Sequence edits in an antibody Fv modelled against a Romboutsia Se/S carrier-like protein

The starting design is an antibody Fv that sits across a helix and the neighbouring strands and loops of its target, a putative Se/S carrier protein-like domain-containing protein from Romboutsia. All structures are computed, and every statement about binding rests on a prediction for the interface, not on a measurement.

Target sequence, possibly one domain of the protein: MNEMYIVSFNSTHHAIRLDKLLGEASVRATTLPTPREITASCGISIRFLYEDIEKVKAILAENNIEYKGIYKIIRLENGTKEVENIG

Starting design: VH: EVQLVESGGGLVKPGGSLRLSCAASGFDFDDYYMHWVRQTPEKRLEWVATIKPVESDVYFPDSVKGRFTISRDNAKNSLYLQMNSLRAEDTAVYYCARTSLNLDGNYVNVIVVWGQGTTVTVSS VL: DIVMTQTPLSLSVTPGQPASISCKSSQRVDIMGEYHFLNWYLQKPGQSPQLLIYYASNRASGVPDRFSGSGSGTDFTLKISRVEAEDVGVYYCMQNLEYPYTFGGGTKVEIK

Co-folded model of the target and the binder:
């Protein structure tokens, strides 16, 4: 609930490519806007379950998909968010 | 111009089958989630099915699961709904619908484009 | 399933006056308290539904600024600051956080 894991993109094209590949691999994925804490501009992110992180990383690498980063985001009690780049 | 045009509606008896089609134009069909949403005679909207760009990636509510099948032919820019074991409560206007991936600089996965609808009547 | 409850069922509004429609969900429709998967549609007479508001508060392209959405968690509101004749129709809220996607029962807005 208070944390999530995302792959962020600067390009809608690359985000669509990952979404399709995750669907083929039966990996659950949710598309949402990139959090403002990561970028001030428009962006696209794909949310995935942490248990799938190695599969997501493998798919990104095997298909040479360009992405901004892989992030862990935690919402703190005071409403601010911590962002950690994890890949 | 983006267009979605449904066809295949009609009158059918309970227990019967019907196949709806949706012809899509004006966008890169392969990239979009596609949906069927129906509107009952009481004007209630009910989501019926979603298919993602990957043809096996499909979703249904319990009310139609096992009776309805959604499919797409990306080469023909076409979406289909196969309806089997039809019941009176399936009587509705069936809309073909598409998500948008970018709304005013915000990336979202929201149903935005709707067809005109095709009417299915299930009656003895 | 997430049940979406709209009130009122209908509104009769004098042109130029405000209108407010409530949508309540049976469970939260957000991720991390921020990403509210709550959308508003208008179906004008004889037309298909059209998107007005997405993610609770963002106006879709071409939607006049007299329409605004607000709320969080389970309680959401659509406001029309000054109702015009072209705003007549049935308004629906809809959640797309999880399958099955579900709609509210609708609110009919009429001019009196």
């Amino acid at each position: 609930m208070n944390e999530m894991y995302i792959v962020s993109f600067n390009s809608t094209h690359h985000a669509i490519r990952l979404d399709k590949l995750l669907g083929e691999a039966s990996v659950r994925a949710t598309t949402l806007p990139t959090p403002r804490e990561i970028t001030a501009s428009c962006g696209i992110s794909i949310r995935f379950l942490y248990e799938d992180i190695e599969k997501v990383k493998a798919i990104l690498a095997e298909n040479n998909i360009e992405y901004k980063g892989i992030y862990k985001i935690i919402r703190l009690e005071n409403g601010t968010k911590e962002v950690e780049n994890i890949g | 111009e983006v267009q979605l045009v449904e066809s295949g509606g009609g009158l059918v008896k309970p227990g019967g089958s019907l196949r709806l089609s949706c012809a899509a134009s004006g966008f890169d069909f392969d990239d979009y989630y596609m949906h069927w949403v129906r509107q009952t005679p009481e004007k209630r909207l009910e989501w019926v099915a979603t298919i993602k760009p990957v043809e096996s990636d499909v979703y249904f509510p319990d009310s139609v699961k096992g009776r309805f099948t959604i499919s797409r032919d990306n080469a023909k820019n076409s979406l289909y709904l196969q309806m089997n074991s039809l019941r009176a409560e399936d009587t509705a206007v069936y809309y073909c619908a598409r998500t948008s991936l970018n709304l005013d600089g915000n990336y979202v996965n929201v149903i935005v484009v709707w067809g005109q609808g095709t009417t299915v009547t299930v009656s003895s | 399933d997430i049940v979406m409850t709209q009130t009122p069922l209908s509104l009769s509004v004098t042109p130029g006056q405000p209108a407010s429609i409530s949508c309540k969900s049976s469970q939260r429709v957000d991720i991390m308290g921020e990403y509210h998967f709550l959308n508003w549609y208008l179906q004008k007479p004889g037309q298909s539904p059209q998107l007005l508001i997405y993610y609770a508060s963002n106006r879709a392209s071409g939607v006049p600024d007299r329409f605004s959405g607000s709320g969080s968690g389970t309680d959401f509101t659509l406001k029309i600051s000054r109702v015009e004749a072209e705003d007549v129709g049935v308004y629906y809220c809809m959640q797309n956080l999880e399958y099955p996607y579900t709609f509210g029962g609708g609110t009919k807005v009429e001019i009196k």

Numbering is sequential along each chain and follows no antibody scheme. Binder residues are marked VH or VL. Each mutant is made from the best design so far, the incumbent, and compared with it.

VH covers the target helix. VH Asp31 lies against target Ile16 and forms a salt bridge with Lys20, VH Tyr33 hydrogen-bonds to target Asp19, and VH Pro53 and VH Val54 gather around target Lys20. VL meets the strands mainly through CDR-L1, where VL Met32 lies among target Met4, Ile73, Ile74, Arg75 and Lys81, and VL Glu34 pairs with that lysine.

VH E55D shortens a CDR-H2 glutamate that has no stable contact with the target. Relative to the incumbent, the edit is predicted to disfavor complex formation. VH Asp55 forms a salt bridge with target Lys20, but VH Asp31 leaves target Ile16 and VH Val54 leaves target Gly23. The new charge pair probably does not repay the lost packing on the helix.

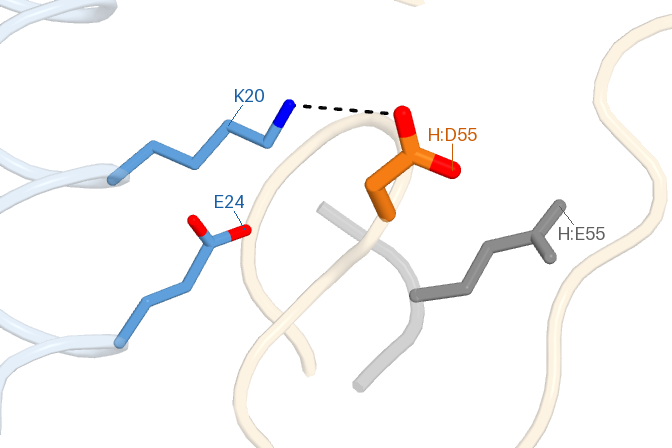
VH E55D near target Lys20 and Glu24, with the old binder laid onto the new pose, the old side chain gray, the new one orange and target residues blue. Throughout, dashed lines are the polar contacts of just the one model drawn; a bond that most other predictions lack is treated as absent in the text.

VL M32W replaces the methionine that lies among the target strands and makes a backbone hydrogen bond to target Arg75. Predicted binding by this mutant trails that of the incumbent. The tryptophan cannot be placed reliably, so contacts offer no explanation, although excess bulk is a possibility.

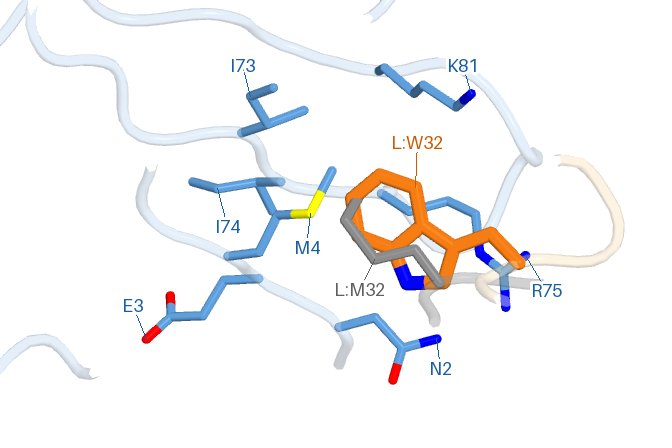
VL M32W with target Met4, Ile73, Arg75, Lys81 and their neighbours.

VL Y35R+F37V alters a CDR-L1 tyrosine that rests on target Met4 and Leu32, and a phenylalanine that grazes target Thr30. Judged against the incumbent, the mutant's modelled hold is looser. VL Arg35 contacts target Pro33 and bonds to the backbone of Thr34, but comes close to target Arg36, while VL Val37 makes no lasting contact. Charge repulsion and lost nonpolar contact are both plausible costs, and the pair does not separate them.

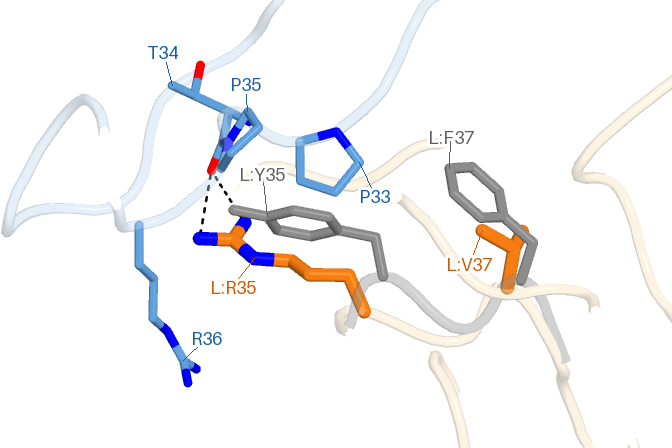
VL Y35R+F37V beside target Pro33 to Arg36, with the old binder laid onto the new pose.

VL F37M changes only the phenylalanine that grazes target Thr30. The edit is predicted to favor complex formation, and the mutant becomes the incumbent. VL Met37 merely brushes target Leu32, but VL Ile31 now packs against that leucine and VL Tyr35 bonds to the backbone of target Pro33. VL Met32 loses target Lys81. The flexible side chain may help mainly by letting its CDR-L1 neighbours settle.

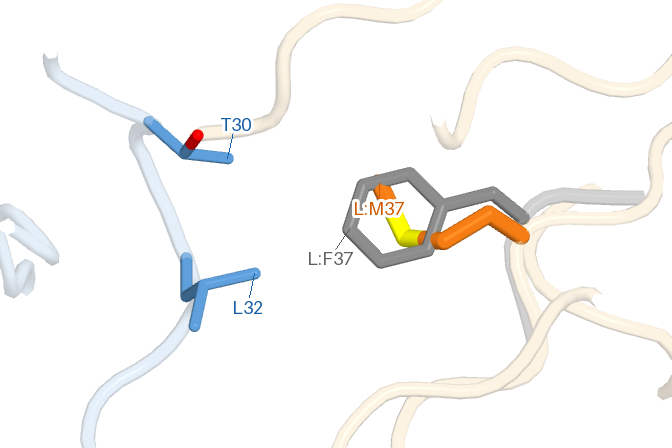
VL F37M with target Thr30 and Leu32.

VH Y107P + VL M32F replaces a CDR-H3 tyrosine lying on target Ile44 and the methionine that contacts target Glu3, Met4 and Ile73 to Arg75. Computed binding surpasses that of the incumbent, and both edits are carried forward. VH Pro107 has no persistent contact, while VL Phe32 extends the methionine's packing to target Met1, Asn2 and Lys81 without its backbone bond. The pose shifts, bringing VH Val108 onto target Thr31 and Leu32 and pairing VH Lys52 with target Asp19, while VL Tyr35 loses its bond to target Pro33. Proline may reshape CDR-H3 usefully, but neither edit can be credited alone.

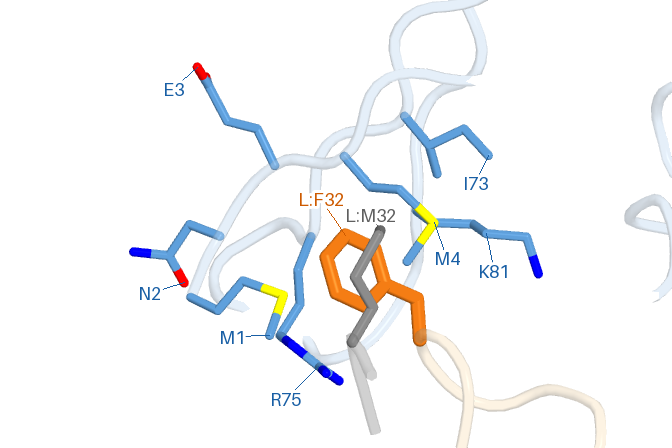
VL M32F with target Met1 to Met4, Ile73, Arg75 and Lys81.

VH D30Y + VL F32W changes a CDR-H1 aspartate at the fringe of target Lys20 and the phenylalanine that spans the target's N-terminus and strands. The predicted hold is looser than the incumbent's. VH Tyr30 packs against target Lys20, but VL Trp32 gives up target Met1 to Glu3 and Ile74. Together with VL M32W, this suggests that tryptophan fits the site poorly, though the VH edit may contribute.

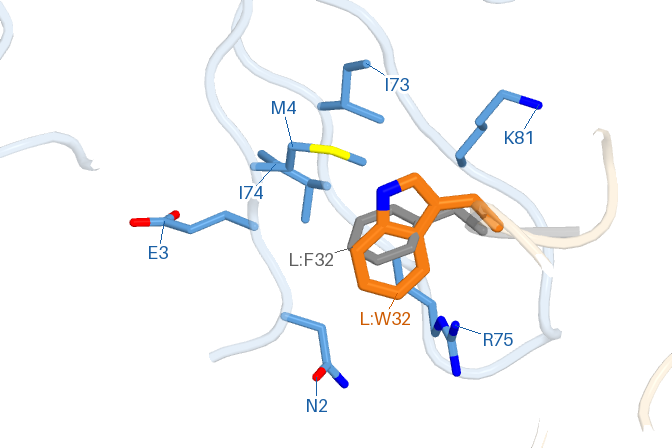
VL F32W with target Asn2 to Met4, Ile73 to Arg75 and Lys81.

VL Y55W enlarges a CDR-L2 tyrosine that rests on target Pro33. In the prediction, the edit strongly disfavors complex formation relative to the incumbent. VL Trp55 reaches target Leu32 as well as Pro33, and the pose moves. CDR-L1 gains contacts with target Leu32 and Arg75, but VH Val108 loses target Leu32, and VH Lys52 loses its links to target Asp19 and Ala29. The larger ring appears to gain its place at the expense of VH.

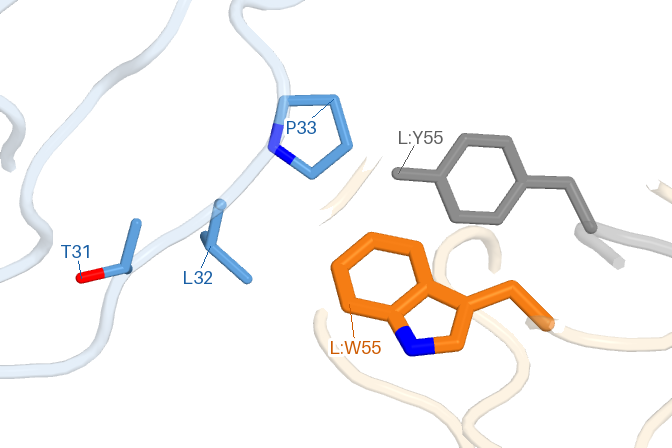
VL Y55W with target Thr31, Leu32 and Pro33.

VH V58I+V108T edits a CDR-H2 valine with no regular target contact and a CDR-H3 valine that lies on target Thr31, Leu32, Pro33 and Ile44. Modelled binding falls behind that of the incumbent. VH Ile58 remains unengaged, and VH Thr108 keeps only target Thr31. The pose shifts, and VL gains contacts while VH Lys52 and VH Asn109 lose polar links to the target. Threonine has valine's shape but exchanges a methyl for a hydroxyl, which probably suits this largely nonpolar patch less well, although that edit is not tested alone.

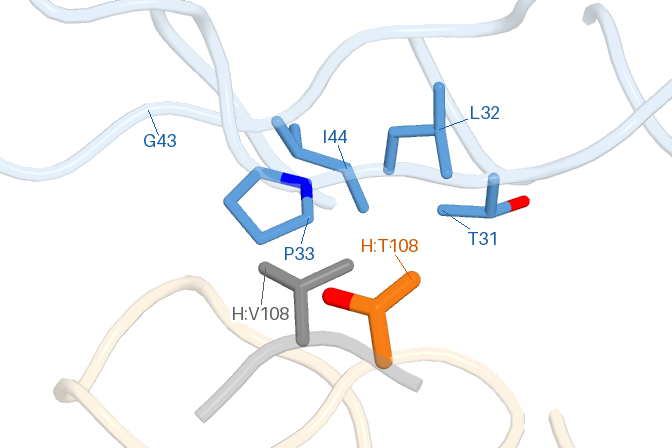
VH V108T with target Thr31 to Pro33, Gly43 and Ile44.

VH L103Y + VL E34R replaces a CDR-H3 leucine on target Thr12 and the glutamate paired with target Lys81. That glutamate also touches target Pro35, bonds to the backbone of Arg36 and lies near Glu37. Judged against the incumbent, the computed hold is far looser. VH Tyr103 still meets target Thr12, whereas VL Arg34 loses the salt bridge and backbone bond and lies against the positive target Arg36. The charge reversal is the likelier cause, but a cost from the tyrosine cannot be excluded.

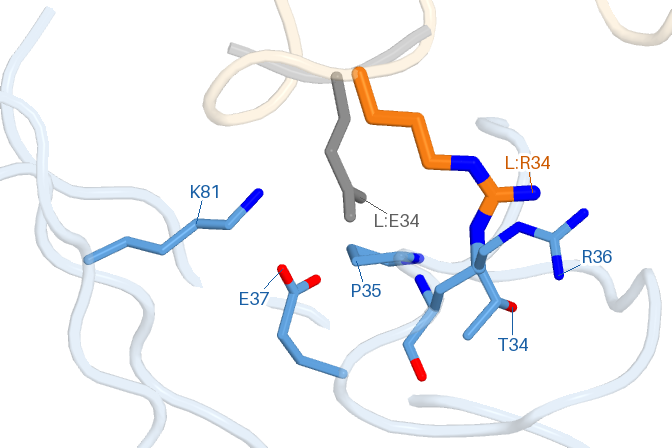
VL E34R with target Thr34 to Glu37 and Lys81.

VH P53L replaces a CDR-H2 proline that touches only target Lys20. Relative to the incumbent, the edit is expected to favor complex formation, and it is kept. VH Leu53 spreads over target Ile16, Asp19 and Lys20, and VH Tyr33 gains a hydrogen bond to target Thr31. Broader packing on the helix seems to outweigh the losses, which include the salt bridge from VH Lys52 to target Asp19.

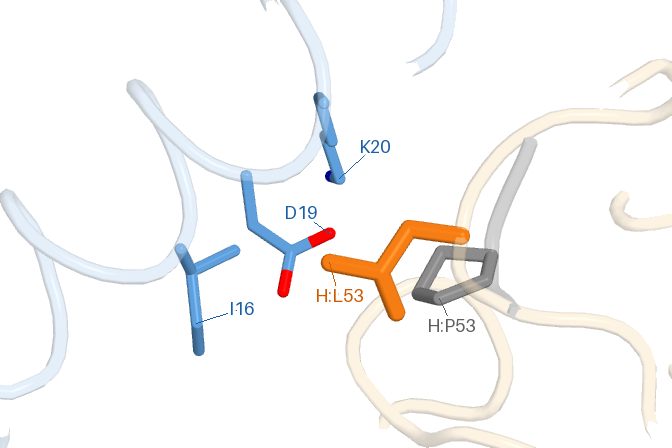
VH P53L with target Ile16, Asp19 and Lys20.

VH L53Y puts an aromatic ring in place of the leucine on target Ile16, Asp19 and Lys20. Predicted binding trails that of the incumbent. VH Tyr53 retains target Asp19 and Lys20 but not Ile16, and VH Val54 and VH Asp57 each lose some helix packing. The ring may be too bulky for the loop to lie close.

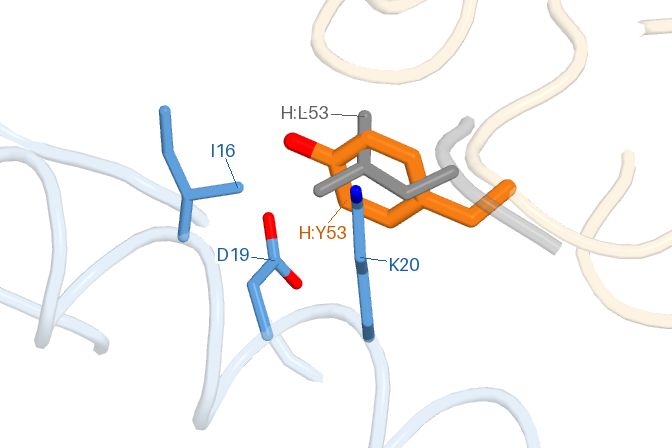
VH L53Y with target Ile16, Asp19 and Lys20.

VH L53F+N102L changes the same helix-facing leucine and a CDR-H3 asparagine that skims target Thr12. The mutant's modelled hold is looser than the incumbent's. VH Phe53 keeps the leucine's partners, and VH Leu102 finds no stable partner. Despite gains elsewhere, including the return of the VH Lys52 salt bridge, VH Asp31 loses target Ile16 and its pairing with Lys20. A ring at VH 53 may again disturb its neighbours, although the other edit could share the cost.

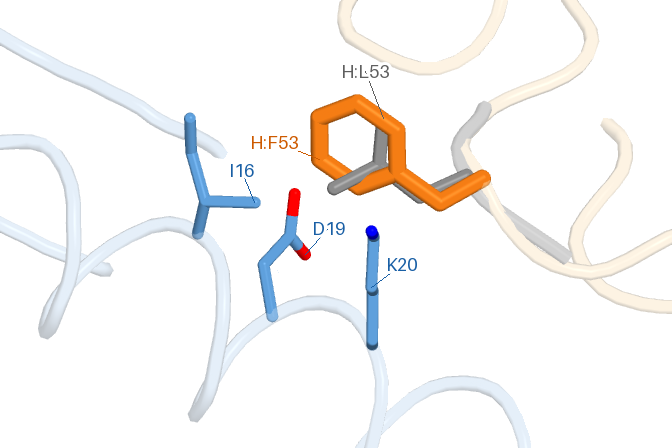
VH L53F with target Ile16, Asp19 and Lys20.

VH D30E + VL F32M lengthens the aspartate at the edge of target Lys20 and restores methionine at VL 32. The outgoing phenylalanine touches target Glu3, Met4, Ile73, Arg75 and Lys81, with a backbone bond to the lysine. The pair is predicted to favor complex formation and gives the new incumbent. VH Glu30 remains marginal, while VL Met32 adds target Ile74 and moves the backbone bond to Arg75. Its CDR-L1 neighbours gain packing on target Leu32, Arg47 and Lys81. These changes point to methionine as the better fit in this background, without isolating it.

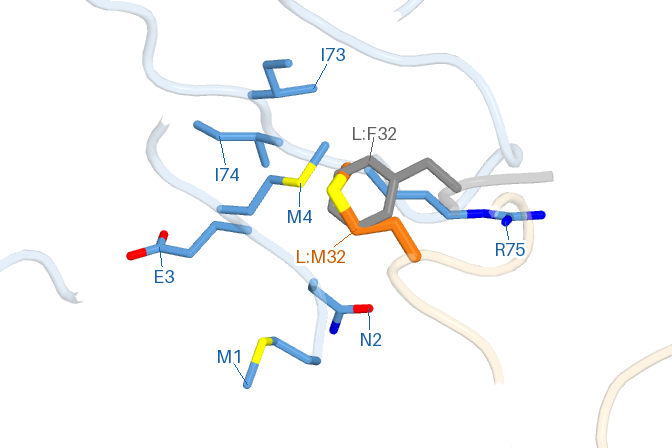
VL F32M with target Met1 to Met4 and Ile73 to Arg75.

VH L53Y+V54S replaces the leucine on target Ile16, Asp19 and Lys20 and the valine on target Lys20, Gly23 and Glu24. Computed binding falls short of the incumbent's. VH Tyr53 hydrogen-bonds to target Asp19 but misses Ile16, and VH Ser54 holds no lasting contact. Bonds from VH Tyr33 to target Thr31 and from VH Lys52 to target Ala29 also disappear. The added hydrogen bond probably cannot offset these losses.

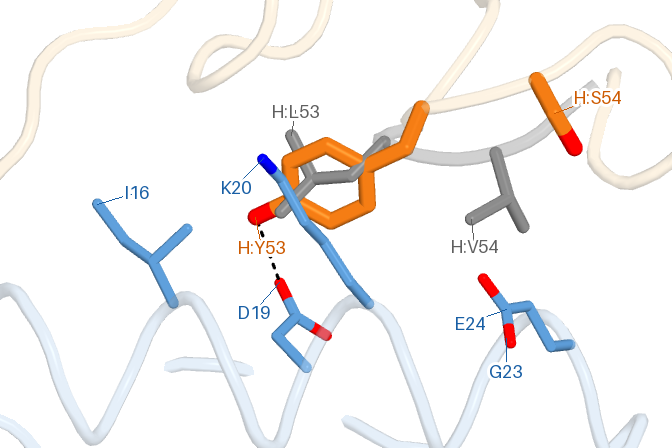
VH L53Y+V54S with target Ile16, Asp19, Lys20, Gly23 and Glu24.

VL Y35F removes the hydroxyl from a tyrosine that lies on target Leu32 and Pro33 and bonds to the proline's backbone. The predicted hold is neither firmer nor looser, and the incumbent stays. VL Phe35 rests on target Pro33 and Pro35 without the hydrogen bond, which suggests that the ring matters more here than the hydroxyl.

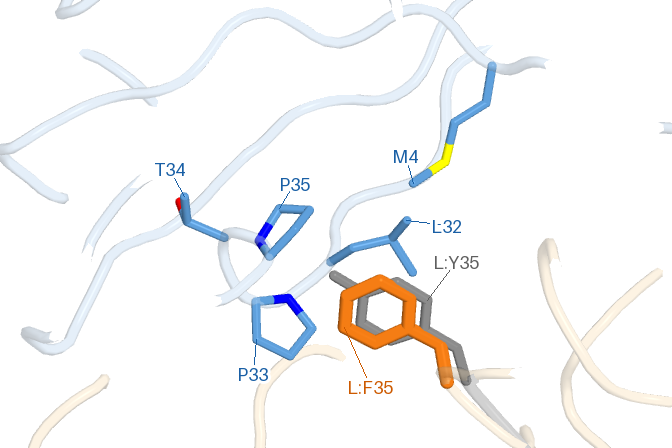
VL Y35F with target Met4 and Leu32 to Pro35.

VH Y33K replaces the CDR-H1 tyrosine that packs against target Asp19 and hydrogen-bonds to both Asp19 and Thr31. Relative to the incumbent, the edit is predicted to disfavor complex formation. VH Lys33 makes no stable contact, and it is VH Lys52 that pairs with target Asp19. Some CDR-H3 and CDR-L1 packing is also lost. A flexible lysine apparently cannot replace a rigid ring that holds a hydroxyl between helix and strand.

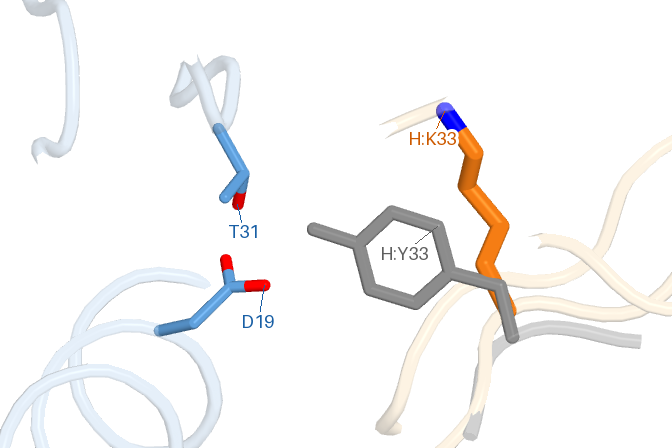
VH Y33K with target Asp19 and Thr31.

The best design overall carries VH D30E+P53L+Y107P and VL F37M, with VL 32 back at its original methionine. Its predicted binding is far better than that of the starting design, and its interface is modelled with confidence.

Final design: VH: EVQLVESGGGLVKPGGSLRLSCAASGFDFEDYYMHWVRQTPEKRLEWVATIKLVESDVYFPDSVKGRFTISRDNAKNSLYLQMNSLRAEDTAVYYCARTSLNLDGNPVNVIVVWGQGTTVTVSS VL: DIVMTQTPLSLSVTPGQPASISCKSSQRVDIMGEYHMLNWYLQKPGQSPQLLIYYASNRASGVPDRFSGSGSGTDFTLKISRVEAEDVGVYYCMQNLEYPYTFGGGTKVEIK

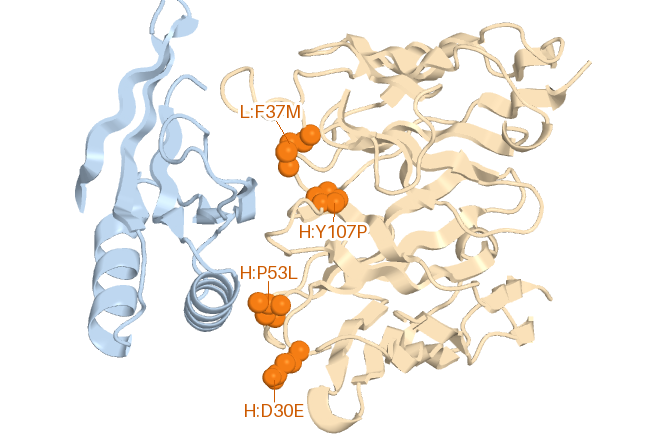
The final complex, with the target pale blue, the binder pale orange and side chains that differ from the start shown as orange spheres.

On the target helix, the predictions favor medium-sized aliphatic side chains: leucine at VH 53 over proline or an aromatic ring, and probably valine at VH 54. Beside them, VH Tyr33 links target Asp19 to Thr31, and VH Asp31 pairs with target Lys20. Over target Thr31 to Pro33, they favor methionine at VL 37, tyrosine or phenylalanine at VL 35, and tyrosine rather than tryptophan at VL 55. With less certainty, because the evidence comes largely from paired edits, they favor proline at VH 107, nonpolar valine at VH 108, methionine at VL 32 among the target strands, and glutamate at VL 34 opposite target Lys81.

The predictions argue against tryptophan at VL 32, lysine at VH 33 and, probably, positive charge at VL 34 or VL 35 near target Arg36. An added salt bridge or hydrogen bond is a poor guide by itself, and the favored side chains are generally those that fit while leaving their neighbours in contact with the target.